The target was a bacterial YCII-related domain-containing protein.

Target sequence: MKYTILIYESESDFKARTDEGRKAAYWGAYRAYTTALREAGVMTGGAALQPPHAGTTVRQRDGKRHVQDGPYAETKEQLGGFYEIDVPDLDTALQWAARCPAAAHGSVEVRPNLVM

Starting minibinder sequence: SNLSPSEDITKDLVKATRVYLAENIAFAREQIANGDPPAEENIHDTFFAAFDMAPELIDQYRPVEEELLRLVEESQ

Structure prediction before any mutation:
Amino acid sequence: MKYTILIYESESDFKARTDEGRKAAYWGAYRAYTTALREAGVMTGGAALQPPHAGTTVRQRDGKRHVQDGPYAETKEQLGGFYEIDVPDLDTALQWAARCPAAAHGSVEVRPNLVM
Amino acid sequence: SNLSPSEDITKDLVKATRVYLAENIAFAREQIANGDPPAEENIHDTFFAAFDMAPELIDQYRPVEEELLRLVEESQ
């Protein structure tokens, strides 16, 4: 069964991505986690996303296009990336999520993929 | 794999986390030897991430974290 692991991080966590003293540990941890997912043969996809200020939101209302730069919502934690995994059940997906680097500083949401 | 999902997760994360720790520990020792010690907060963050991914490594690697923090303090 496929699950999406959604990674939410704070502004401080996003800053760690480029901070000379913090970036090695930040990216190194995600690299190790990604390696573990791949070695287990469960990773089917994923991406690191740019910070929320690089996002653009589009809405269509009454035939009009509305476009707004910046984060979709003003929240303390923002979407920073995701993994897609194929595991037997939700309990297995939650065990992977609990060890994701974001679980320690931010939040990790596990969402079952819709079976099409 | 013949291992249960929990055993597979532990095995793969412990293995990947040991590689991560080996790389970061070696780099921190090199910085100290070159007179450019890492900040203590950066050492803490390195081991905190490792212990989140692989809590099974805490007993083995906490003494290594403590040694690095002492070496940084002595280099100042």

All structures and outcomes here came from computed predictions, and no affinity was measured.

## Mutant 1: L13Y

The swap L13Y, in binder helix 1, ranked far worse than the starting design. L13 had nestled against the target's Y33, A36, W96 and R99, a largely hydrophobic site. With tyrosine there, the binder could not be placed reliably on the target, perhaps because the site had no room for a rigid ring with a polar tip. The starting design remained the current lead.

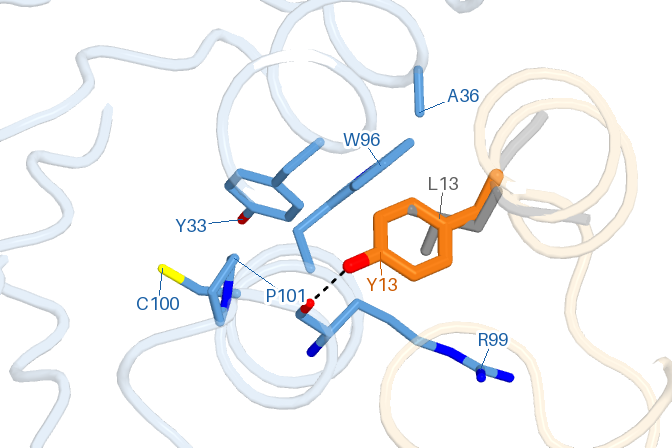
L13Y beside target Y33, A36, W96 and R99, with the old side chain in gray, the new one in orange and target residues in blue. These views use one predicted model apiece and draw its polar contacts as dashes; the text follows the consensus of the predictions, so the two can differ.

## Mutant 2: I9Y and L13V

Predicted affinity was far lower with I9Y and L13V together in helix 1. Binder I9 had rested on target Q95 and W96, sharing that tryptophan with binder L13, but the mutant had no dependable binding position. Tyrosine may have crowded the site, or the shorter valine may have left a gap; their effects could not be separated. Neither was kept.

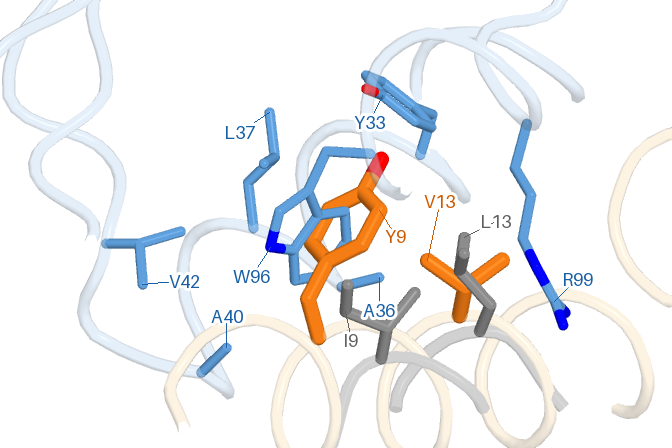
I9Y and L13V, overlaid on the earlier design's pose, near target Y33, A36, A40, W96 and R99.

## Mutant 3: K15A

K15A, also in helix 1, left predicted affinity about the same and was not adopted. The lysine had only grazed target E39, and alanine made no lasting contact. Although the charges were complementary, such a marginal pairing apparently contributed little in this design.

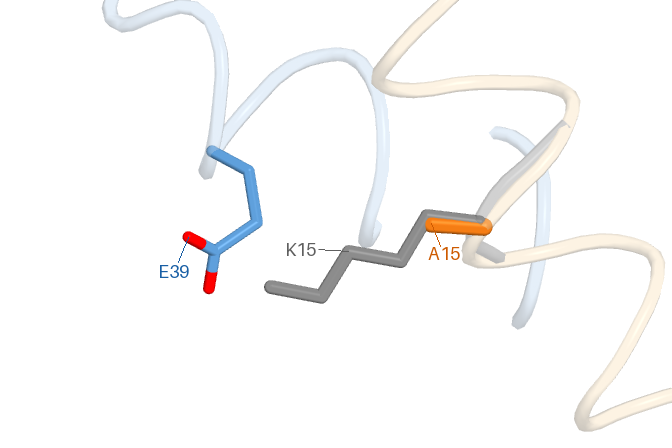
K15A beside target E39.

## Mutant 4: Y20M and T46Y

The mutant combining Y20M in helix 1 with T46Y in helix 2 was predicted to bind more weakly, and was dropped. Binder Y20 had covered target A25, G28 and A29, whereas methionine reached only G28. Y46 met target A25 more fully than threonine had, but binder D12 lost its contact with target E39, and binder M53 with target A32. Glycine and alanine leave a flat surface that suits a ring, so losing Y20 was a plausible cost, though neither swap was tried alone.

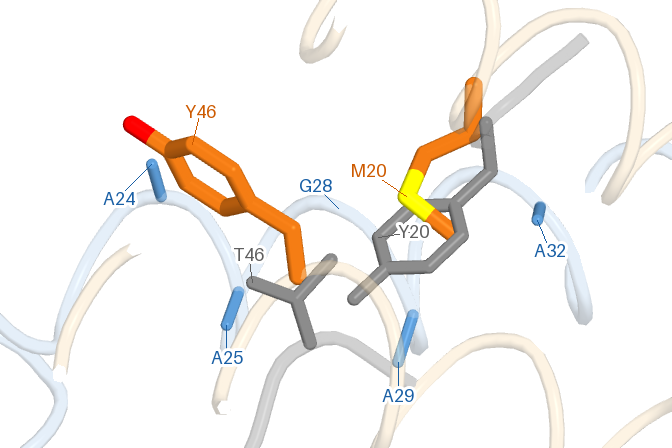
Y20M and T46Y near target A25, G28, A29 and A32.

## Mutant 5: D8L and D52T

D8L in helix 1 and D52T in helix 2 together were expected to enhance affinity greatly. Neither residue at position 8 held a steady target contact in this comparison. D52 had touched only target A104, while T52 also lay against R99. Elsewhere, binder P55 gained contact with target R99, and binder D12 formed a hydrogen bond to the backbone of target A40.

Threonine's methyl group may have suited the alanine and the nonpolar stem of the arginine better than a carboxylate did, but the credit belonged to the pair. Both swaps were carried forward in the new current lead.

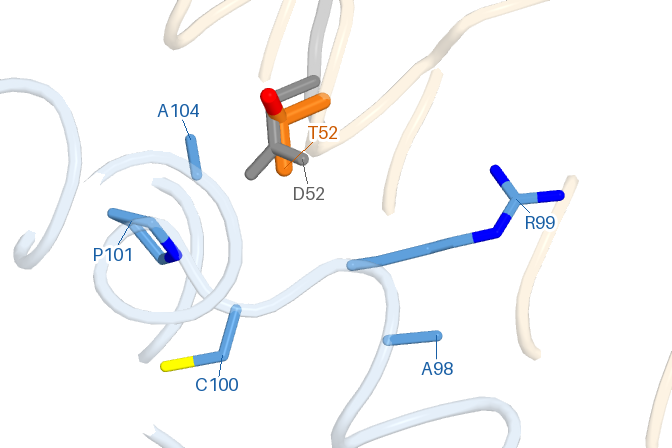
D52T near target R99, P101 and A104.

## Mutant 6: P55W

With P55W in helix 3, the design ranked far worse than the current lead, which kept its proline. P55 had sat against target R99, which tryptophan merely brushed. The losses spread across the interface: binder P5 parted from target T92, binder F48 parted from target H105, and binder D12 lost its hydrogen bond to target A40. This suggested that the bulky ring had shifted the whole binder.

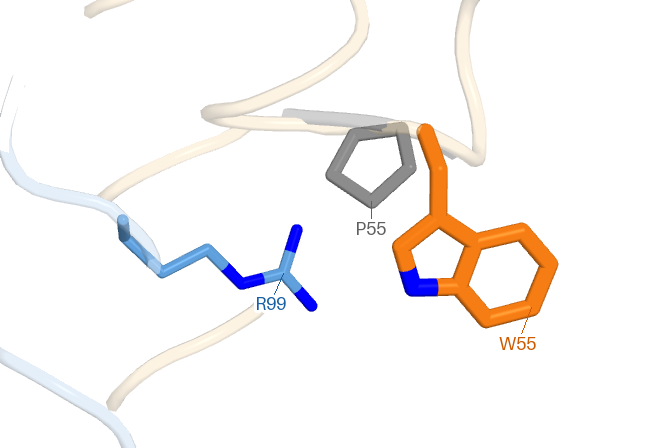
P55W beside target R99.

## Mutant 7: T52E

T52E in helix 2 was expected to reduce affinity and was discarded. Glutamate kept the contact with target A104 but lost R99, despite their opposite charges. Binder P5 and P55 also lost their contacts with target T92 and R99, respectively, and the hydrogen bond from binder D12 to target A40 disappeared. Glutamate thus resembled the original aspartate, hinting that this spot favored uncharged packing over an acidic group.

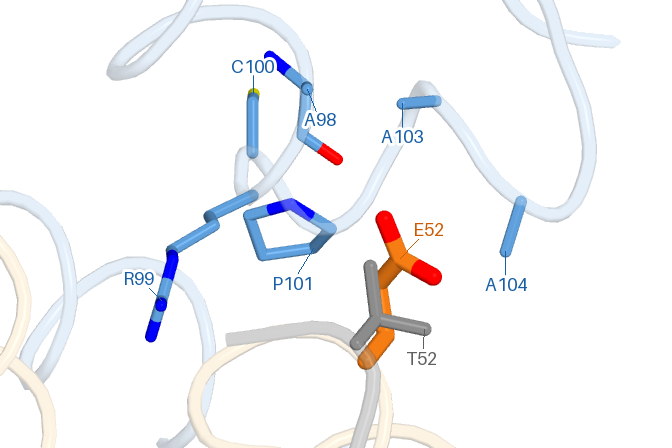
T52E near target R99, P101 and A104.

## Mutant 8: D12T

Predicted affinity was higher with D12T in helix 1. Both side chains lay against target A36, E39 and A40, but aspartate had put its negative charge close to that of E39. Threonine kept the packing without the charge, and relief from repulsion probably outweighed the loss of the hydrogen bond to the A40 backbone. D12T joined D8L and D52T in the current lead.

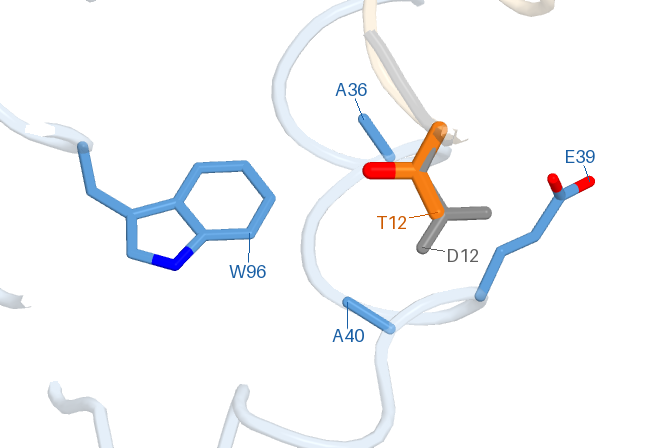
D12T near target A36, E39 and A40.

## Mutant 9: F48Y

F48Y in helix 2 ranked level with the current lead, so F48 stayed. Either ring rested on target A104 and H105. Tyrosine differs from phenylalanine only by a hydroxyl, which appeared neither to find a useful partner nor to get in the way.

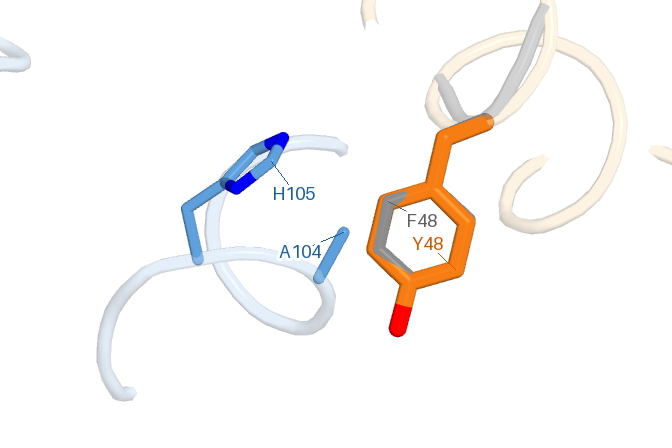
F48Y beside target A104 and H105.

## Mutant 10: S6A

The helix 1 swap S6A made no appreciable difference to predicted affinity and was not retained. Serine had formed a hydrogen bond with target Q95, which alanine scarcely reached. Polar groups can bond to water as well as to each other, which may explain why losing this bond cost so little.

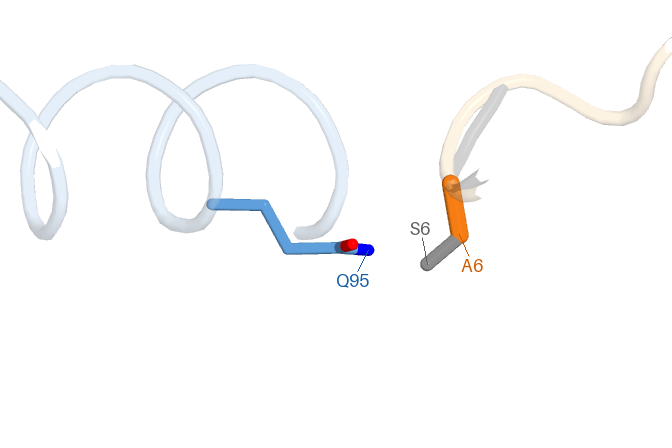
S6A beside target Q95.

## Mutant 11: Y20Q

Carrying Y20Q in helix 1, the binder was predicted to bind far more weakly. Tyrosine had spanned target A25, G28 and A29, and with glutamine no trustworthy arrangement of the complex emerged. A flexible, polar amide was probably a poor substitute for a broad ring over these small residues. This single swap isolated the importance of Y20, which was retained.

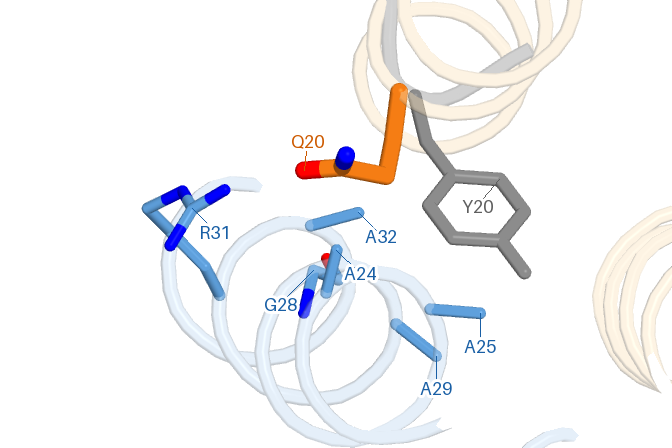
Y20Q, overlaid on the earlier design's pose, near target A25, G28 and A29.

## Mutant 12: A49S and T52I

Pairing A49S with T52I in helix 2 left the ranking essentially unchanged. Serine, like alanine, only skimmed target A29, and isoleucine preserved threonine's contacts with target R99 and A104. Both swaps seemed tolerated, although a double mutant could conceal opposing effects. Neither entered the current lead.

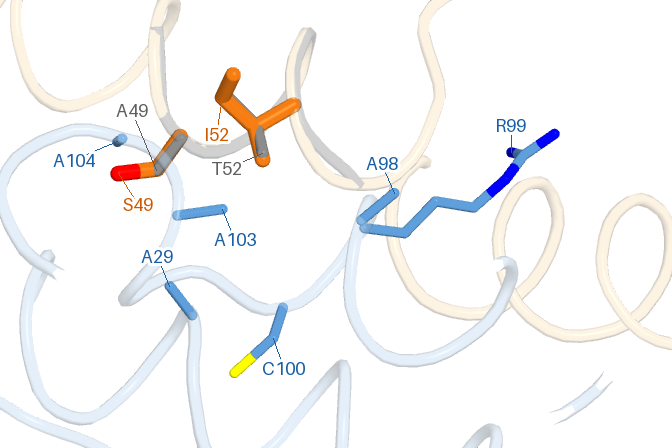
A49S and T52I near target A29, R99 and A104.

## Mutant 13: L13F and Y20E

L13F and Y20E, both in helix 1, were together expected to reduce affinity sharply, and were rejected. Binder L13 had occupied the site around target Y33 and W96, and binder Y20 the patch around target G28. The mutant's placement was too uncertain to assign new contacts. The outcome echoed the earlier ring at position 13 and polar side chain at position 20, so either swap, or both, could have been responsible.

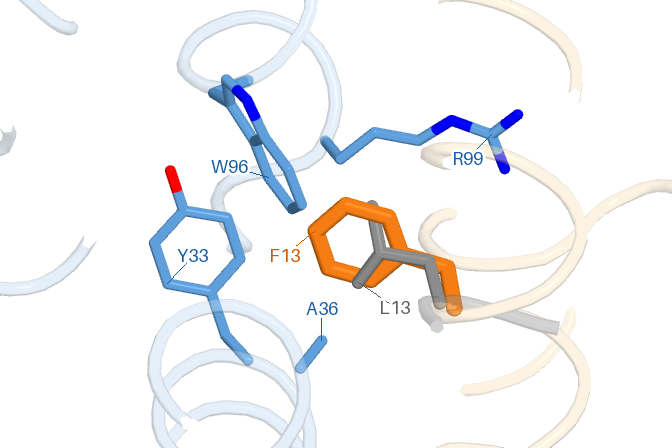
L13F among target Y33, A36, W96 and R99.

## Mutant 14: T52I

On its own, T52I in helix 2 gave about the same predicted affinity, and T52 stayed. Isoleucine again leaned on target R99 and A104. It shares threonine's branching near the backbone but has no hydroxyl, so an uncharged, branched shape seemed to matter more than hydrogen bonding. The result also implied that A49S had done little in mutant 12.

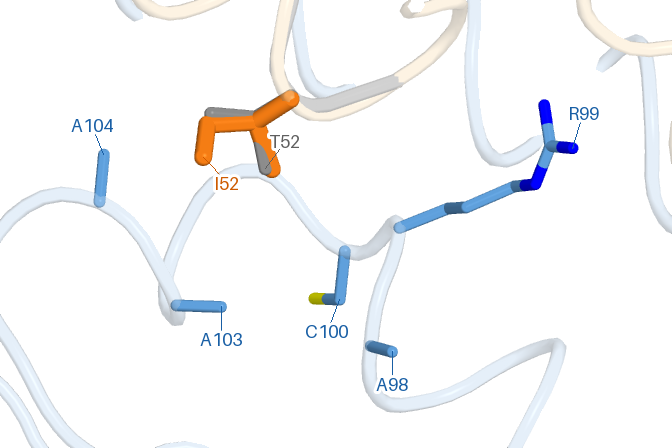
T52I near target R99 and A104.

## Mutant 15: Y20I and F48D

The combination of Y20I in helix 1 and F48D in helix 2 ranked worse and was set aside. Isoleucine touched target G28 and A32, giving up tyrosine's contacts with A25 and A29. D48 lost target A104 but stayed against H105 and formed a hydrogen bond to it, while binder D45 gained a salt bridge with target R22. The new polar contacts apparently did not compensate for removing both rings, though each swap's share was unknown.

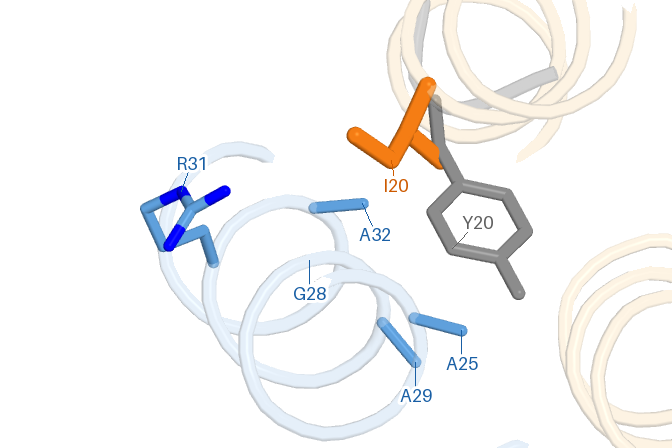
Y20I near target A25, G28, A29 and A32.

## Mutant 16: L13M and F48R

Predicted affinity held about steady with L13M in helix 1 and F48R in helix 2. Methionine reached target Y33, A36, W96 and R99 just as leucine had, plausibly because it is similar in size and flexible enough to fit. R48 kept target A104 but lost H105. Binder M53 also lost contact with target Y33, and binder P55 with target R99. The contacts did not explain why these losses were tolerated. Neither swap was kept.

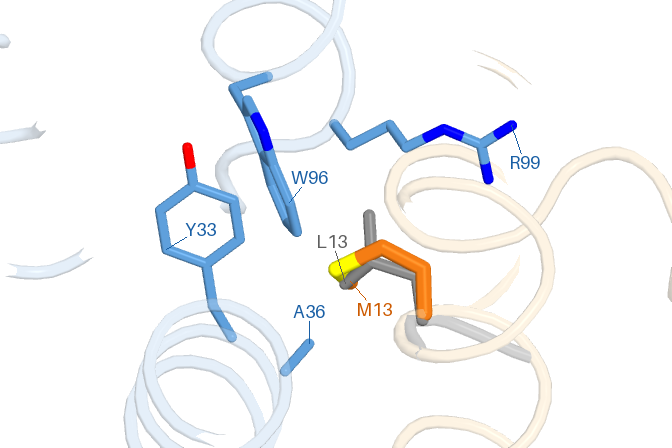
L13M among target Y33, A36, W96 and R99.

## Mutant 17: D45E

D45E in helix 2 ranked on a par with the current lead and was not taken up. Aspartate had made only glancing contact with target H105, whereas the longer glutamate formed a salt bridge with target R22. The cost of removing water and ordering two flexible side chains may have cancelled the attraction.

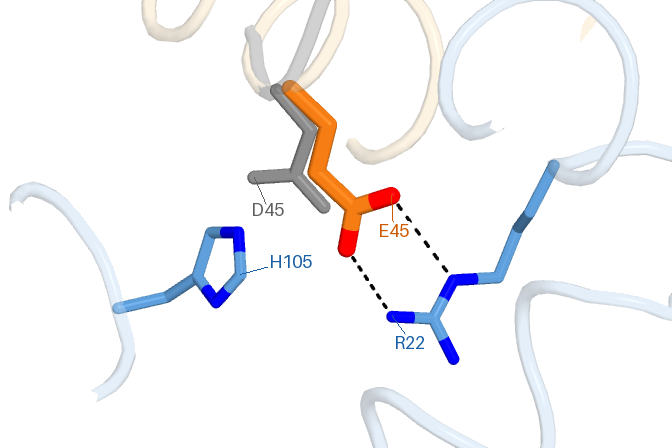
D45E near target R22 and H105.

## Mutant 18: T46M

T46M in helix 2 was predicted to bind about as tightly as the current lead, which remained unchanged. Threonine and methionine each only brushed target A25, so the added hydrophobic length seemed to find little surface to cover.

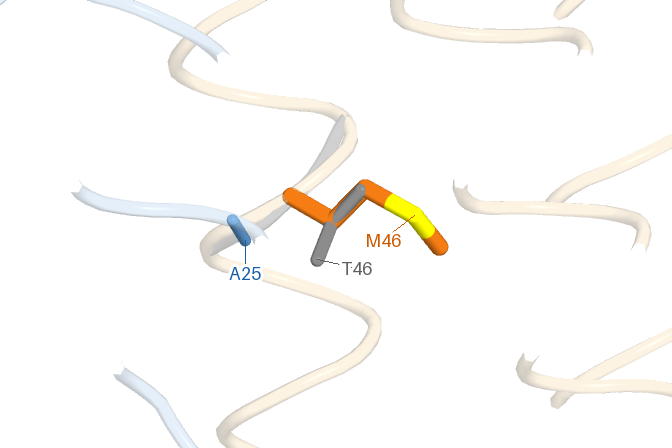
T46M beside target A25.

## The overall best design and what the target favored

The overall best was mutant 8, carrying D8L, D12T and D52T. It ranked far better than the start, and its interface was predicted with confidence.

Final sequence: SNLSPSELITKTLVKATRVYLAENIAFAREQIANGDPPAEENIHDTFFAAFTMAPELIDQYRPVEEELLRLVEESQ

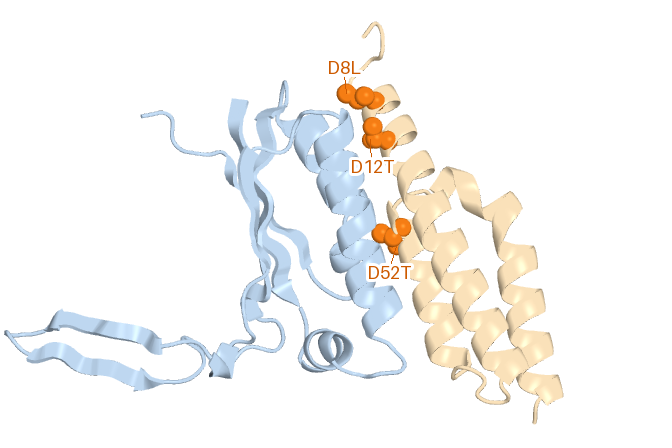
The final complex, with the target in pale blue, the binder in pale orange and side chains that differ from the start as orange spheres.

The predictions favored a medium-sized hydrophobic side chain at binder position 13, against target Y33, A36, W96 and R99. Leucine suited this site, and methionine was tolerated in a double mutant. At position 20 they favored tyrosine over the flat patch of target A25, G28 and A29. Uncharged residues were preferred at two other binder sites: threonine at 12, near target E39, and threonine or isoleucine at 52, against target R99 and A104. Position 48 accepted either phenylalanine or tyrosine, and even arginine alongside L13M.

Target R99 was a hub of the final model. It met binder I9 and P55 as well, formed hydrogen bonds with binder T10 and the M53 backbone, and made a salt bridge with binder E56. M53 also covered target A29, A32, Y33 and P101. In this model binder L8 reached target A40, and binder K15 and E23 paired with target E39 and R31, respectively. T10, E23, M53 and E56 were never varied, so their value was inferred from structure alone.

The predictions disfavored an aromatic ring at binder position 13, loss of the ring at 20, tryptophan in place of P55, and acidic side chains at 12 or 52. Overall, they favored well-fitted, uncharged packing and the avoidance of like charges, while an individual hydrogen bond or salt bridge, as at positions 6 and 45, made little difference.